The surface that the binder covers on its target, an ArsR family transcriptional regulator from Gammaproteobacteria, spans helices, strands and loops, and mixes charged and polar side chains with nonpolar ones.

Target sequence: MFEDPAQLHRALSDSTRLRLVALLDGEGELCVCELVHALDMIQPRISRHLALLRDQGVLRTRRSGQWVLYRLNEELPEWARQVIALTAAAMRETEEGKADRARLSGMQERPSQYCCA

The starting design, a 91-residue minibinder: HLSVSEILDKVMEKAKEIAKKADELFEKYPKDKDVIQLDYMFDDILQNYQYYNWKEHSKEEQEEQKERIKEDLEKFKKKFEEVKEKLKKQQ

Predicted starting complex, target first:
Amino acid sequence: MFEDPAQLHRALSDSTRLRLVALLDGEGELCVCELVHALDMIQPRISRHLALLRDQGVLRTRRSGQWVLYRLNEELPEWARQVIALTAAAMRETEEGKADRARLSGMQERPSQYCCA
Amino acid sequence: HLSVSEILDKVMEKAKEIAKKADELFEKYPKDKDVIQLDYMFDDILQNYQYYNWKEHSKEEQEEQKERIKEDLEKFKKKFEEVKEKLKKQQ
Repeated sequence: MFEDPAQLHRALSDSTRLRLVALLDGEGELCVCELVHALDMIQPRISRHLALLRDQGVLRTRRSGQWVLYRLNEELPEWARQVIALTAAAMRETEEGKADRARLSGMQERPSQYCCA
Repeated sequence: HLSVSEILDKVMEKAKEIAKKADELFEKYPKDKDVIQLDYMFDDILQNYQYYNWKEHSKEEQEEQKERIKEDLEKFKKKFEEVKEKLKKQQ
């Protein structure tokens, strides 16, 4: 999956993908609606980055009701999980990361709160 | 003349039919990368469907979503037939 560590760093070398990873690391699971709202980007762009991260093994999906939820892949090797966690923490402290979290926390009707309840 | 919503509903119905037929493959070959890809392709269709239904969208967004979900269904259908043929040849 990440036999070459550079593959992980290439997956993380895009600011949009780092923002997605940082939110998922902090929140656990999110749907595309929440990620679109948090990053304030159009849905096709968010979906494309999510598919890339999923196909590379950084993310996994789970169905809950009619919602698709994204999460970090817990089956990654320990070194990869640590790189992701440290990088996500750094991203969350940027002005972009803080703005992303602020928009997410201000979202009034989050689908994951309805689907998972 | 079908509305965008009606088109999305019809696409979702067809995708669920294909996914139900694919369930047998998932049970027999849960680690096959092409079978896993089928599951991802269904998730992409499902995600677009729920996003469309979750809130109001501009006319431009509605047209883009309609064309994308139709295209995704055709790719999913084609991939399903390809995977069936692949696994049939392995028997």

The binder lays its second helix across this surface, from the target's Arg54 and Arg63, past Val68 and Tyr70, to Cys33 and Trp67. Its third helix reaches the target's Gln43 and Pro44. All structures and effects on binding described here are computed predictions, not laboratory measurements. Each step applies one or two swaps to the baseline, the best binder up to that point.

## Step 1: Asn48Asp

The binder's Asn48 hydrogen-bonds to target Gln43. For Asn48Asp, the prediction is enhanced binding, and the variant becomes the baseline. Aspartate keeps the same bond. Its charged carboxylate may be a stronger acceptor than the amide it replaces.

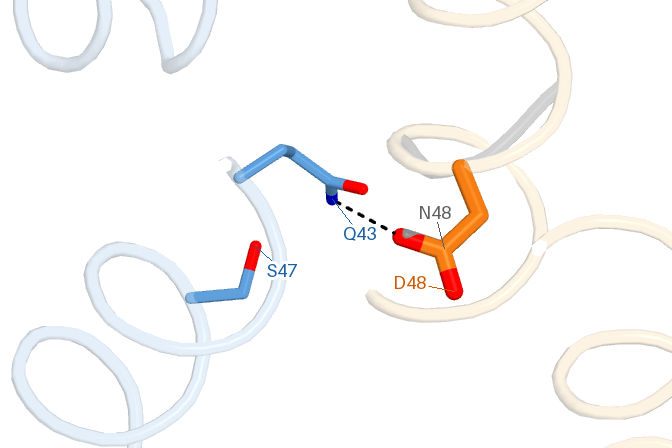
Asn48Asp beside target Gln43 and Ser47, with the old side chain in gray, the new one in orange and target residues in blue. Here and below, any dashes link polar atoms that lie close in one sampled model; only those that persist from model to model count as bonds in the text.

## Step 2: Gln50Phe+Arg68Leu

Binder Gln50 touches target Trp67 and hydrogen-bonds to Gln66, while binder Arg68 touches target Pro44 and hydrogen-bonds to Gln43. With Gln50Phe+Arg68Leu, the design is expected to bind much as before, so the baseline stands. Both new side chains keep the packing without the hydrogen bonds, and Leu68 also reaches target Arg48. Gains and losses, here and elsewhere, may cancel.

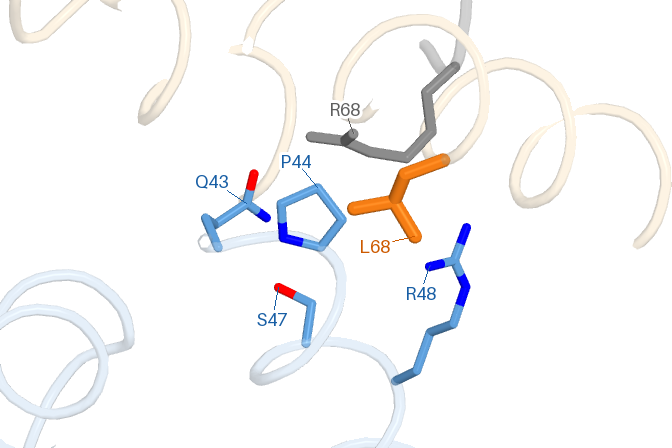
Arg68Leu with target Gln43, Pro44, Ser47 and Arg48.

## Step 3: Leu46Lys

Binder Leu46 rests against target Arg63 and Val68. The Leu46Lys variant's predicted affinity sinks far below the baseline. Lysine gives up that packing and brings a positive charge close to Arg63. Repulsion probably unsettles the neighbourhood, since binder residues 39, 42 and 43 also lose contacts.

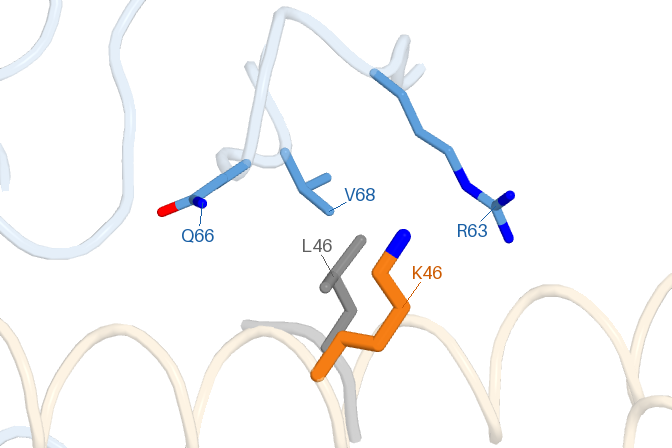
Leu46Lys with target Arg63, Gln66 and Val68.

## Step 4: Asp39Glu+Tyr51Ala

Binder Asp39 holds target Arg63 through a salt bridge and a backbone hydrogen bond, and binder Tyr51 lies against target Val32, Cys33, Val36 and Gln43. In this binder, Asp39Glu+Tyr51Ala sharply reduces modelled binding. Glu39 retains only the salt bridge, and Ala51 reaches only Gln43. Uncovering the nonpolar patch is the likelier cause, although the swaps are not separated here.

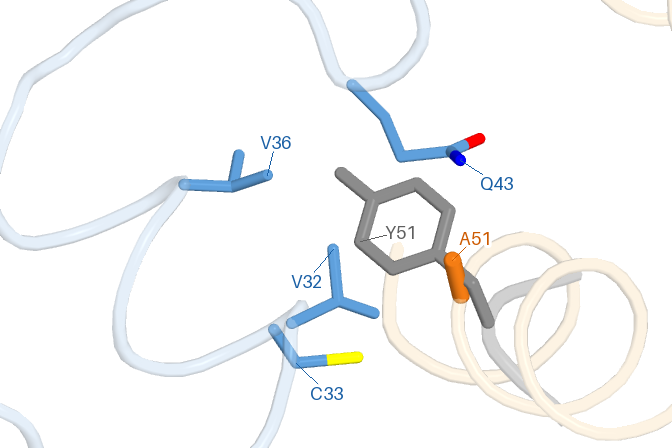
Tyr51Ala with target Val32, Cys33, Val36 and Gln43.

## Step 5: Asp39Gln+Tyr40Asn

Binder Asp39 pairs with target Arg63, and its neighbour Tyr40 leans on target Arg54. The Asp39Gln+Tyr40Asn change is predicted to help binding, and both swaps join the baseline. Gln39 hydrogen-bonds to Arg63 in place of the salt bridge, and Asn40 still touches Arg54. Binder Asp43, Leu46 and Gln47 gain packing, which suggests a better-seated helix, though neither swap can be credited alone.

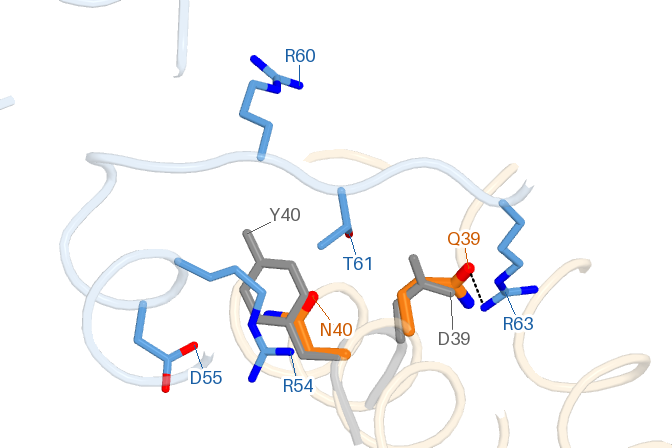
Asp39Gln+Tyr40Asn with target Arg54, Asp55, Thr61 and Arg63.

## Step 6: Asp44Gln+Leu46Phe

Binder Asp44 forms a salt bridge with target Arg54, and binder Leu46 now touches target Gln66 and Val68. For Asp44Gln+Leu46Phe, the computed result is reduced binding. Gln44 makes a hydrogen bond to Arg54 instead, and Phe46 meets Arg63 and Gln66 but not Val68. Binder Asp43 also loses target Thr61 and Val68. The missing charge pair, the bulkier ring or both could be responsible.

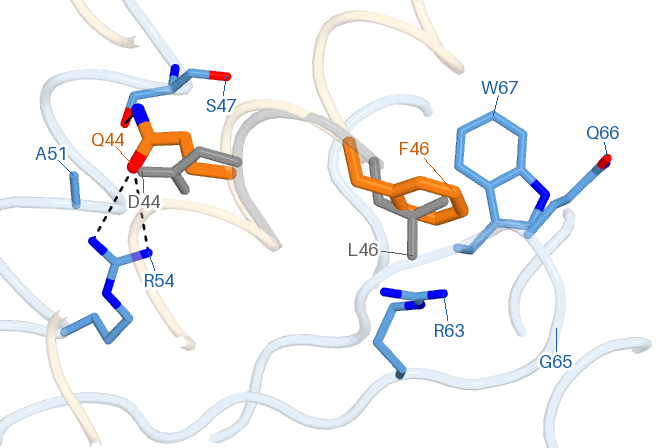
Asp44Gln+Leu46Phe with target Ser47, Arg54, Arg63 and Gln66.

## Step 7: Asn40Tyr+Trp54Phe

Binder Asn40 touches target Arg54, while binder Trp54 spreads over target Cys33, Trp67, Met107, Glu109 and Pro111. With Asn40Tyr+Trp54Phe, the design is predicted to bind about as avidly as before, and neither swap is kept. The restored tyrosine still meets Arg54, and Phe54 retains Cys33, Met107 and Pro111. A smaller ring apparently supplies much of the useful packing.

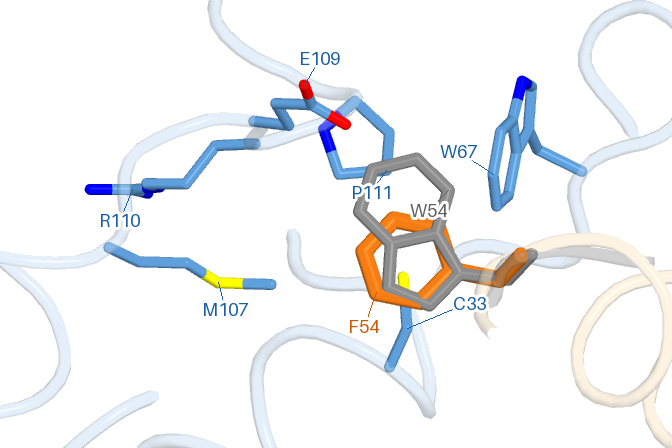
Trp54Phe with target Cys33, Trp67, Met107, Glu109 and Pro111.

## Step 8: Gln39His+Tyr51Arg

Binder Gln39 hydrogen-bonds to target Arg63, and binder Tyr51 covers the patch around target Val32. The Gln39His+Tyr51Arg variant's computed affinity falls far below the baseline. The binder cannot be placed reliably, so its new contacts are unknown. A charged arginine would plausibly suit the nonpolar patch poorly, but the histidine may contribute too.

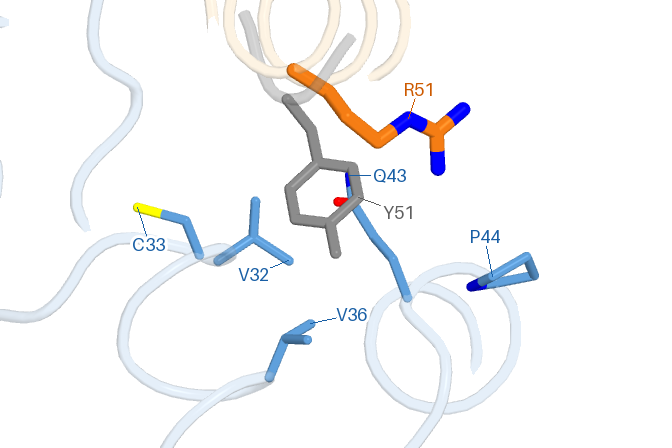
Tyr51Arg with target Val32, Cys33, Val36 and Gln43.

## Step 9: Gln39Glu+Trp54Phe

Binder Gln39 engages target Arg63, and binder Trp54 sits among target Cys33, Trp67 and the loop around Pro111. In this binder, Gln39Glu+Trp54Phe leaves predicted binding about the same, and the baseline stays. Glu39 makes a salt bridge and a backbone hydrogen bond with Arg63, while Phe54 packs as in step 7. Glutamate thus seems tolerated, which points to Tyr51Ala as the main cost in step 4.

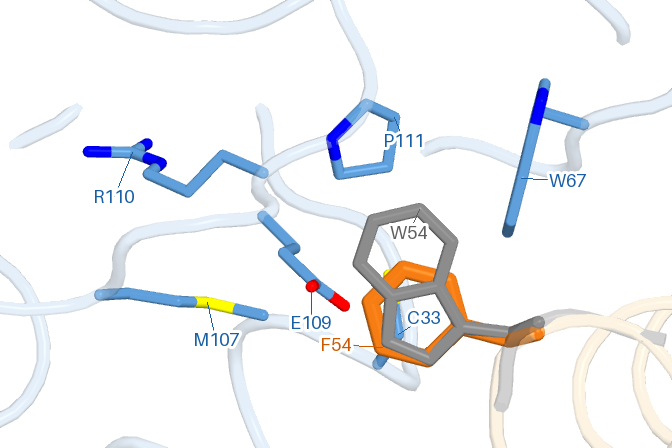
Trp54Phe beside target Cys33, Trp67, Met107 and Pro111.

## Step 10: Gln39Tyr

Here the only residue replaced is binder Gln39, the hydrogen-bond partner of target Arg63. The Gln39Tyr change is predicted to hurt binding severely. Tyrosine lies against Arg63 without bonding to it, binder Phe42 loses that arginine, and binder Leu46 loses target Gln66. The position appears to need a hydrogen-bonding group within reach of Arg63, which the long, rigid ring does not deliver.

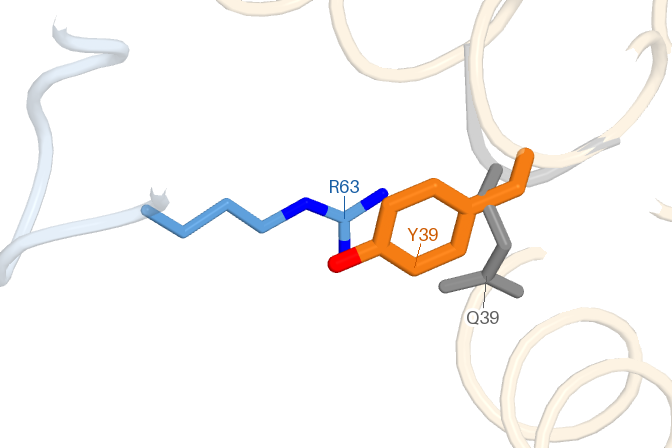
Gln39Tyr with target Arg63.

## Step 11: Asp23Tyr+Tyr51His

Asp23, on the binder's first helix, forms a salt bridge with target Arg63, and binder Tyr51 contacts target Val32, Cys33, Val36 and Gln43. For Asp23Tyr+Tyr51His, the prediction is greatly reduced binding. No dependable arrangement of the complex emerges, so contacts cannot explain the result. Tyrosine cannot form the salt bridge, and histidine is smaller and more polar than the ring it replaces; either might matter.

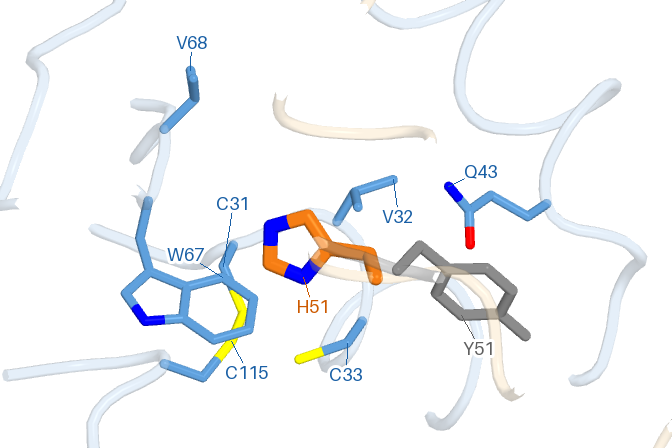
Tyr51His with target Val32, Cys33, Gln43 and Trp67.

## Step 12: Asn40Glu

Binder Asn40 rests on target Arg54. With Asn40Glu, the design is expected to bind less avidly. Glutamate keeps the packing and adds a salt bridge to Arg54, but it also approaches target Asp55. Repulsion from that acid probably outweighs the new pairing, a reminder that a charge responds to all its neighbours.

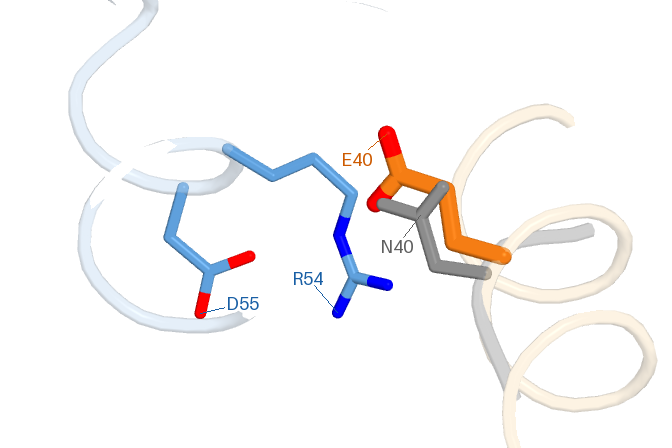
Asn40Glu with target Arg54 and Asp55.

## Step 13: Phe42Ile+Gln47Met

Binder Phe42 lies against target Arg63. Binder Gln47 fits among target Val32, Val68 and Tyr70, and hydrogen-bonds to Ser47 and Tyr70. The Phe42Ile+Gln47Met variant's modelled affinity drops far below the baseline. Ile42 still touches Arg63, whereas Met47 meets only target Val32 and Ser47, without hydrogen bonds. Losing the amide is a likely cost, though isoleucine, which favors helices less, may add to it.

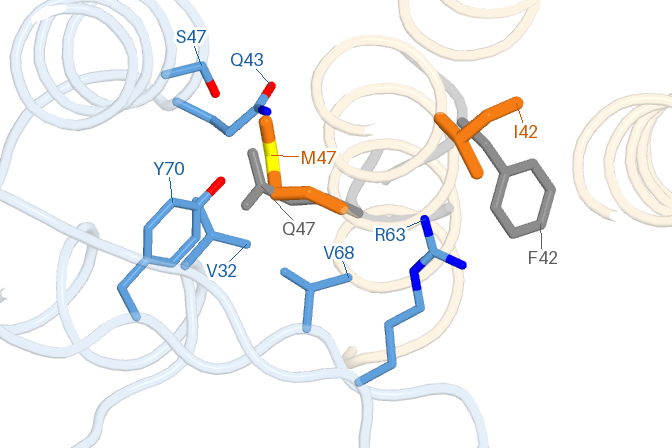
Phe42Ile+Gln47Met with target Val32, Ser47, Arg63, Val68 and Tyr70.

## Step 14: Gln50Ala

Binder Gln50 touches target Trp67. In this binder, Gln50Ala boosts predicted binding, and it enters the baseline. Alanine touches the same tryptophan, so the contacts do not explain the gain. It may steady the helix and spare the cost of ordering a flexible side chain, more so than the phenylalanine of step 2.

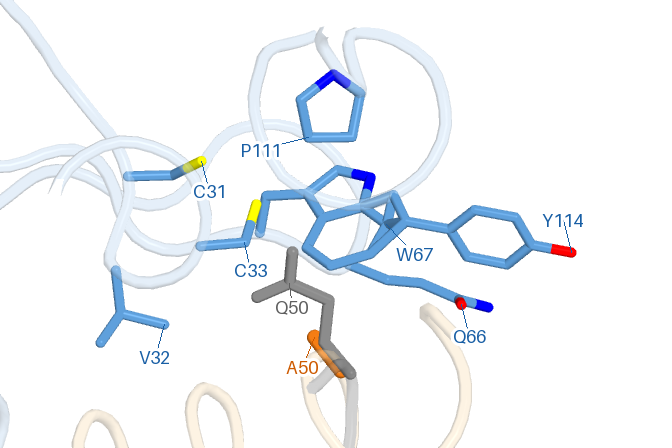
Gln50Ala with target Cys33, Gln66 and Trp67.

## Step 15: Asn40Glu+Gln47Met

Binder Asn40 contacts target Arg54, and binder Gln47 bonds to target Ser47 and Tyr70. The Asn40Glu+Gln47Met change hurts computed binding. Glu40 again pairs with Arg54 close to target Asp55, and Met47 touches target Val32 and Val68 but forms neither hydrogen bond. Since Asn40Glu was unfavorable alone, methionine's share remains uncertain.

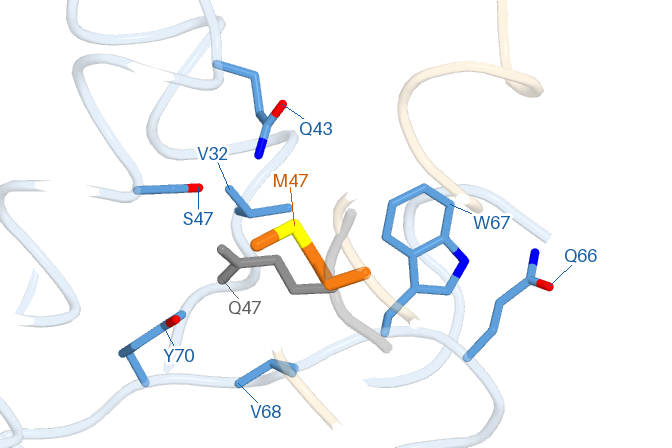
Gln47Met with target Val32, Ser47, Val68 and Tyr70.

## Step 16: Arg68Tyr

Arg68, on the binder's third helix, touches target Pro44. For Arg68Tyr, the prediction is essentially unchanged binding, and the swap is not adopted. Tyrosine keeps Pro44 and adds target Ser47 and Arg48. Contacts lost by binder Phe42 and Asp43 may offset the broader packing.

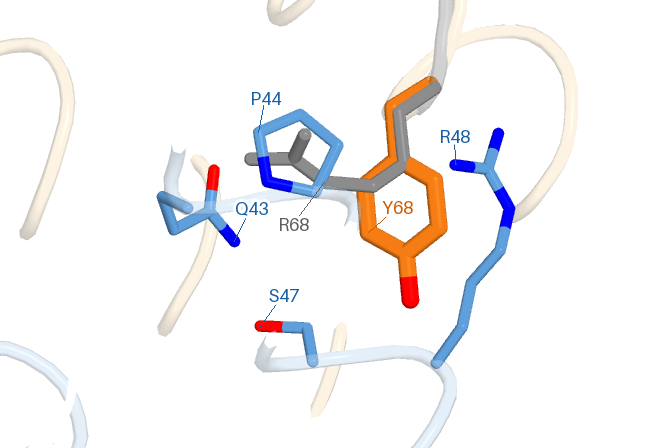
Arg68Tyr with target Gln43, Pro44, Ser47 and Arg48, the old binder superimposed on the new pose.

## What the target favors

The best design is the baseline from step 14, carrying Asp39Gln+Tyr40Asn+Asn48Asp+Gln50Ala. It is predicted to bind far better than the starting design, and its interface is modelled with confidence.

Final sequence: HLSVSEILDKVMEKAKEIAKKADELFEKYPKDKDVIQLQNMFDDILQDYAYYNWKEHSKEEQEEQKERIKEDLEKFKKKFEEVKEKLKKQQ

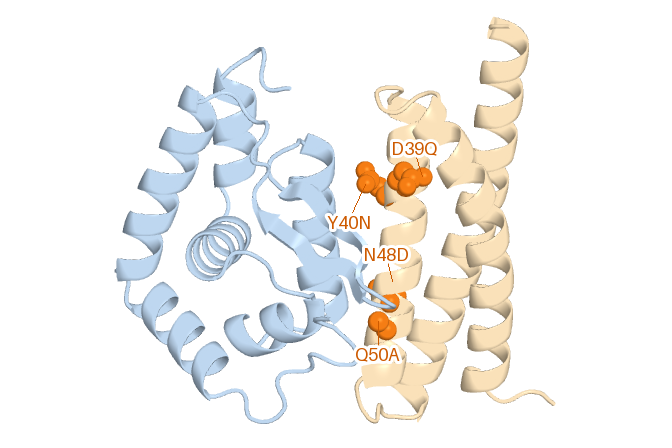
The final complex, with the target in pale blue, the binder in pale orange and side chains that differ from the start as orange spheres.

The binder's second helix carries the interface. Around target Arg63, the predictions favor a hydrogen-bonding partner such as glutamine or glutamate at binder position 39, and leucine at 46. Binder Asp23, Phe42 and Asp43 complete this cluster, though none is tested alone. Opposite target Arg54, they favor a neutral residue at 40 and, less certainly, aspartate at 44.

Further along the binder, the predictions favor aspartate at 48 and alanine at 50. Paired swaps also argue for keeping Gln47, with its bonds to target Ser47 and Tyr70, and Tyr51, which covers the patch at target Val32 and Cys33. Binder positions 54 and 68 look more forgiving: the first accepts tryptophan or phenylalanine, the second arginine, leucine or tyrosine.

The clearest things to avoid in the binder, according to the predictions, are a positive charge at 46, a negative charge at 40 and tyrosine at 39, followed by small or charged residues at 51 and loss of the amide at 47.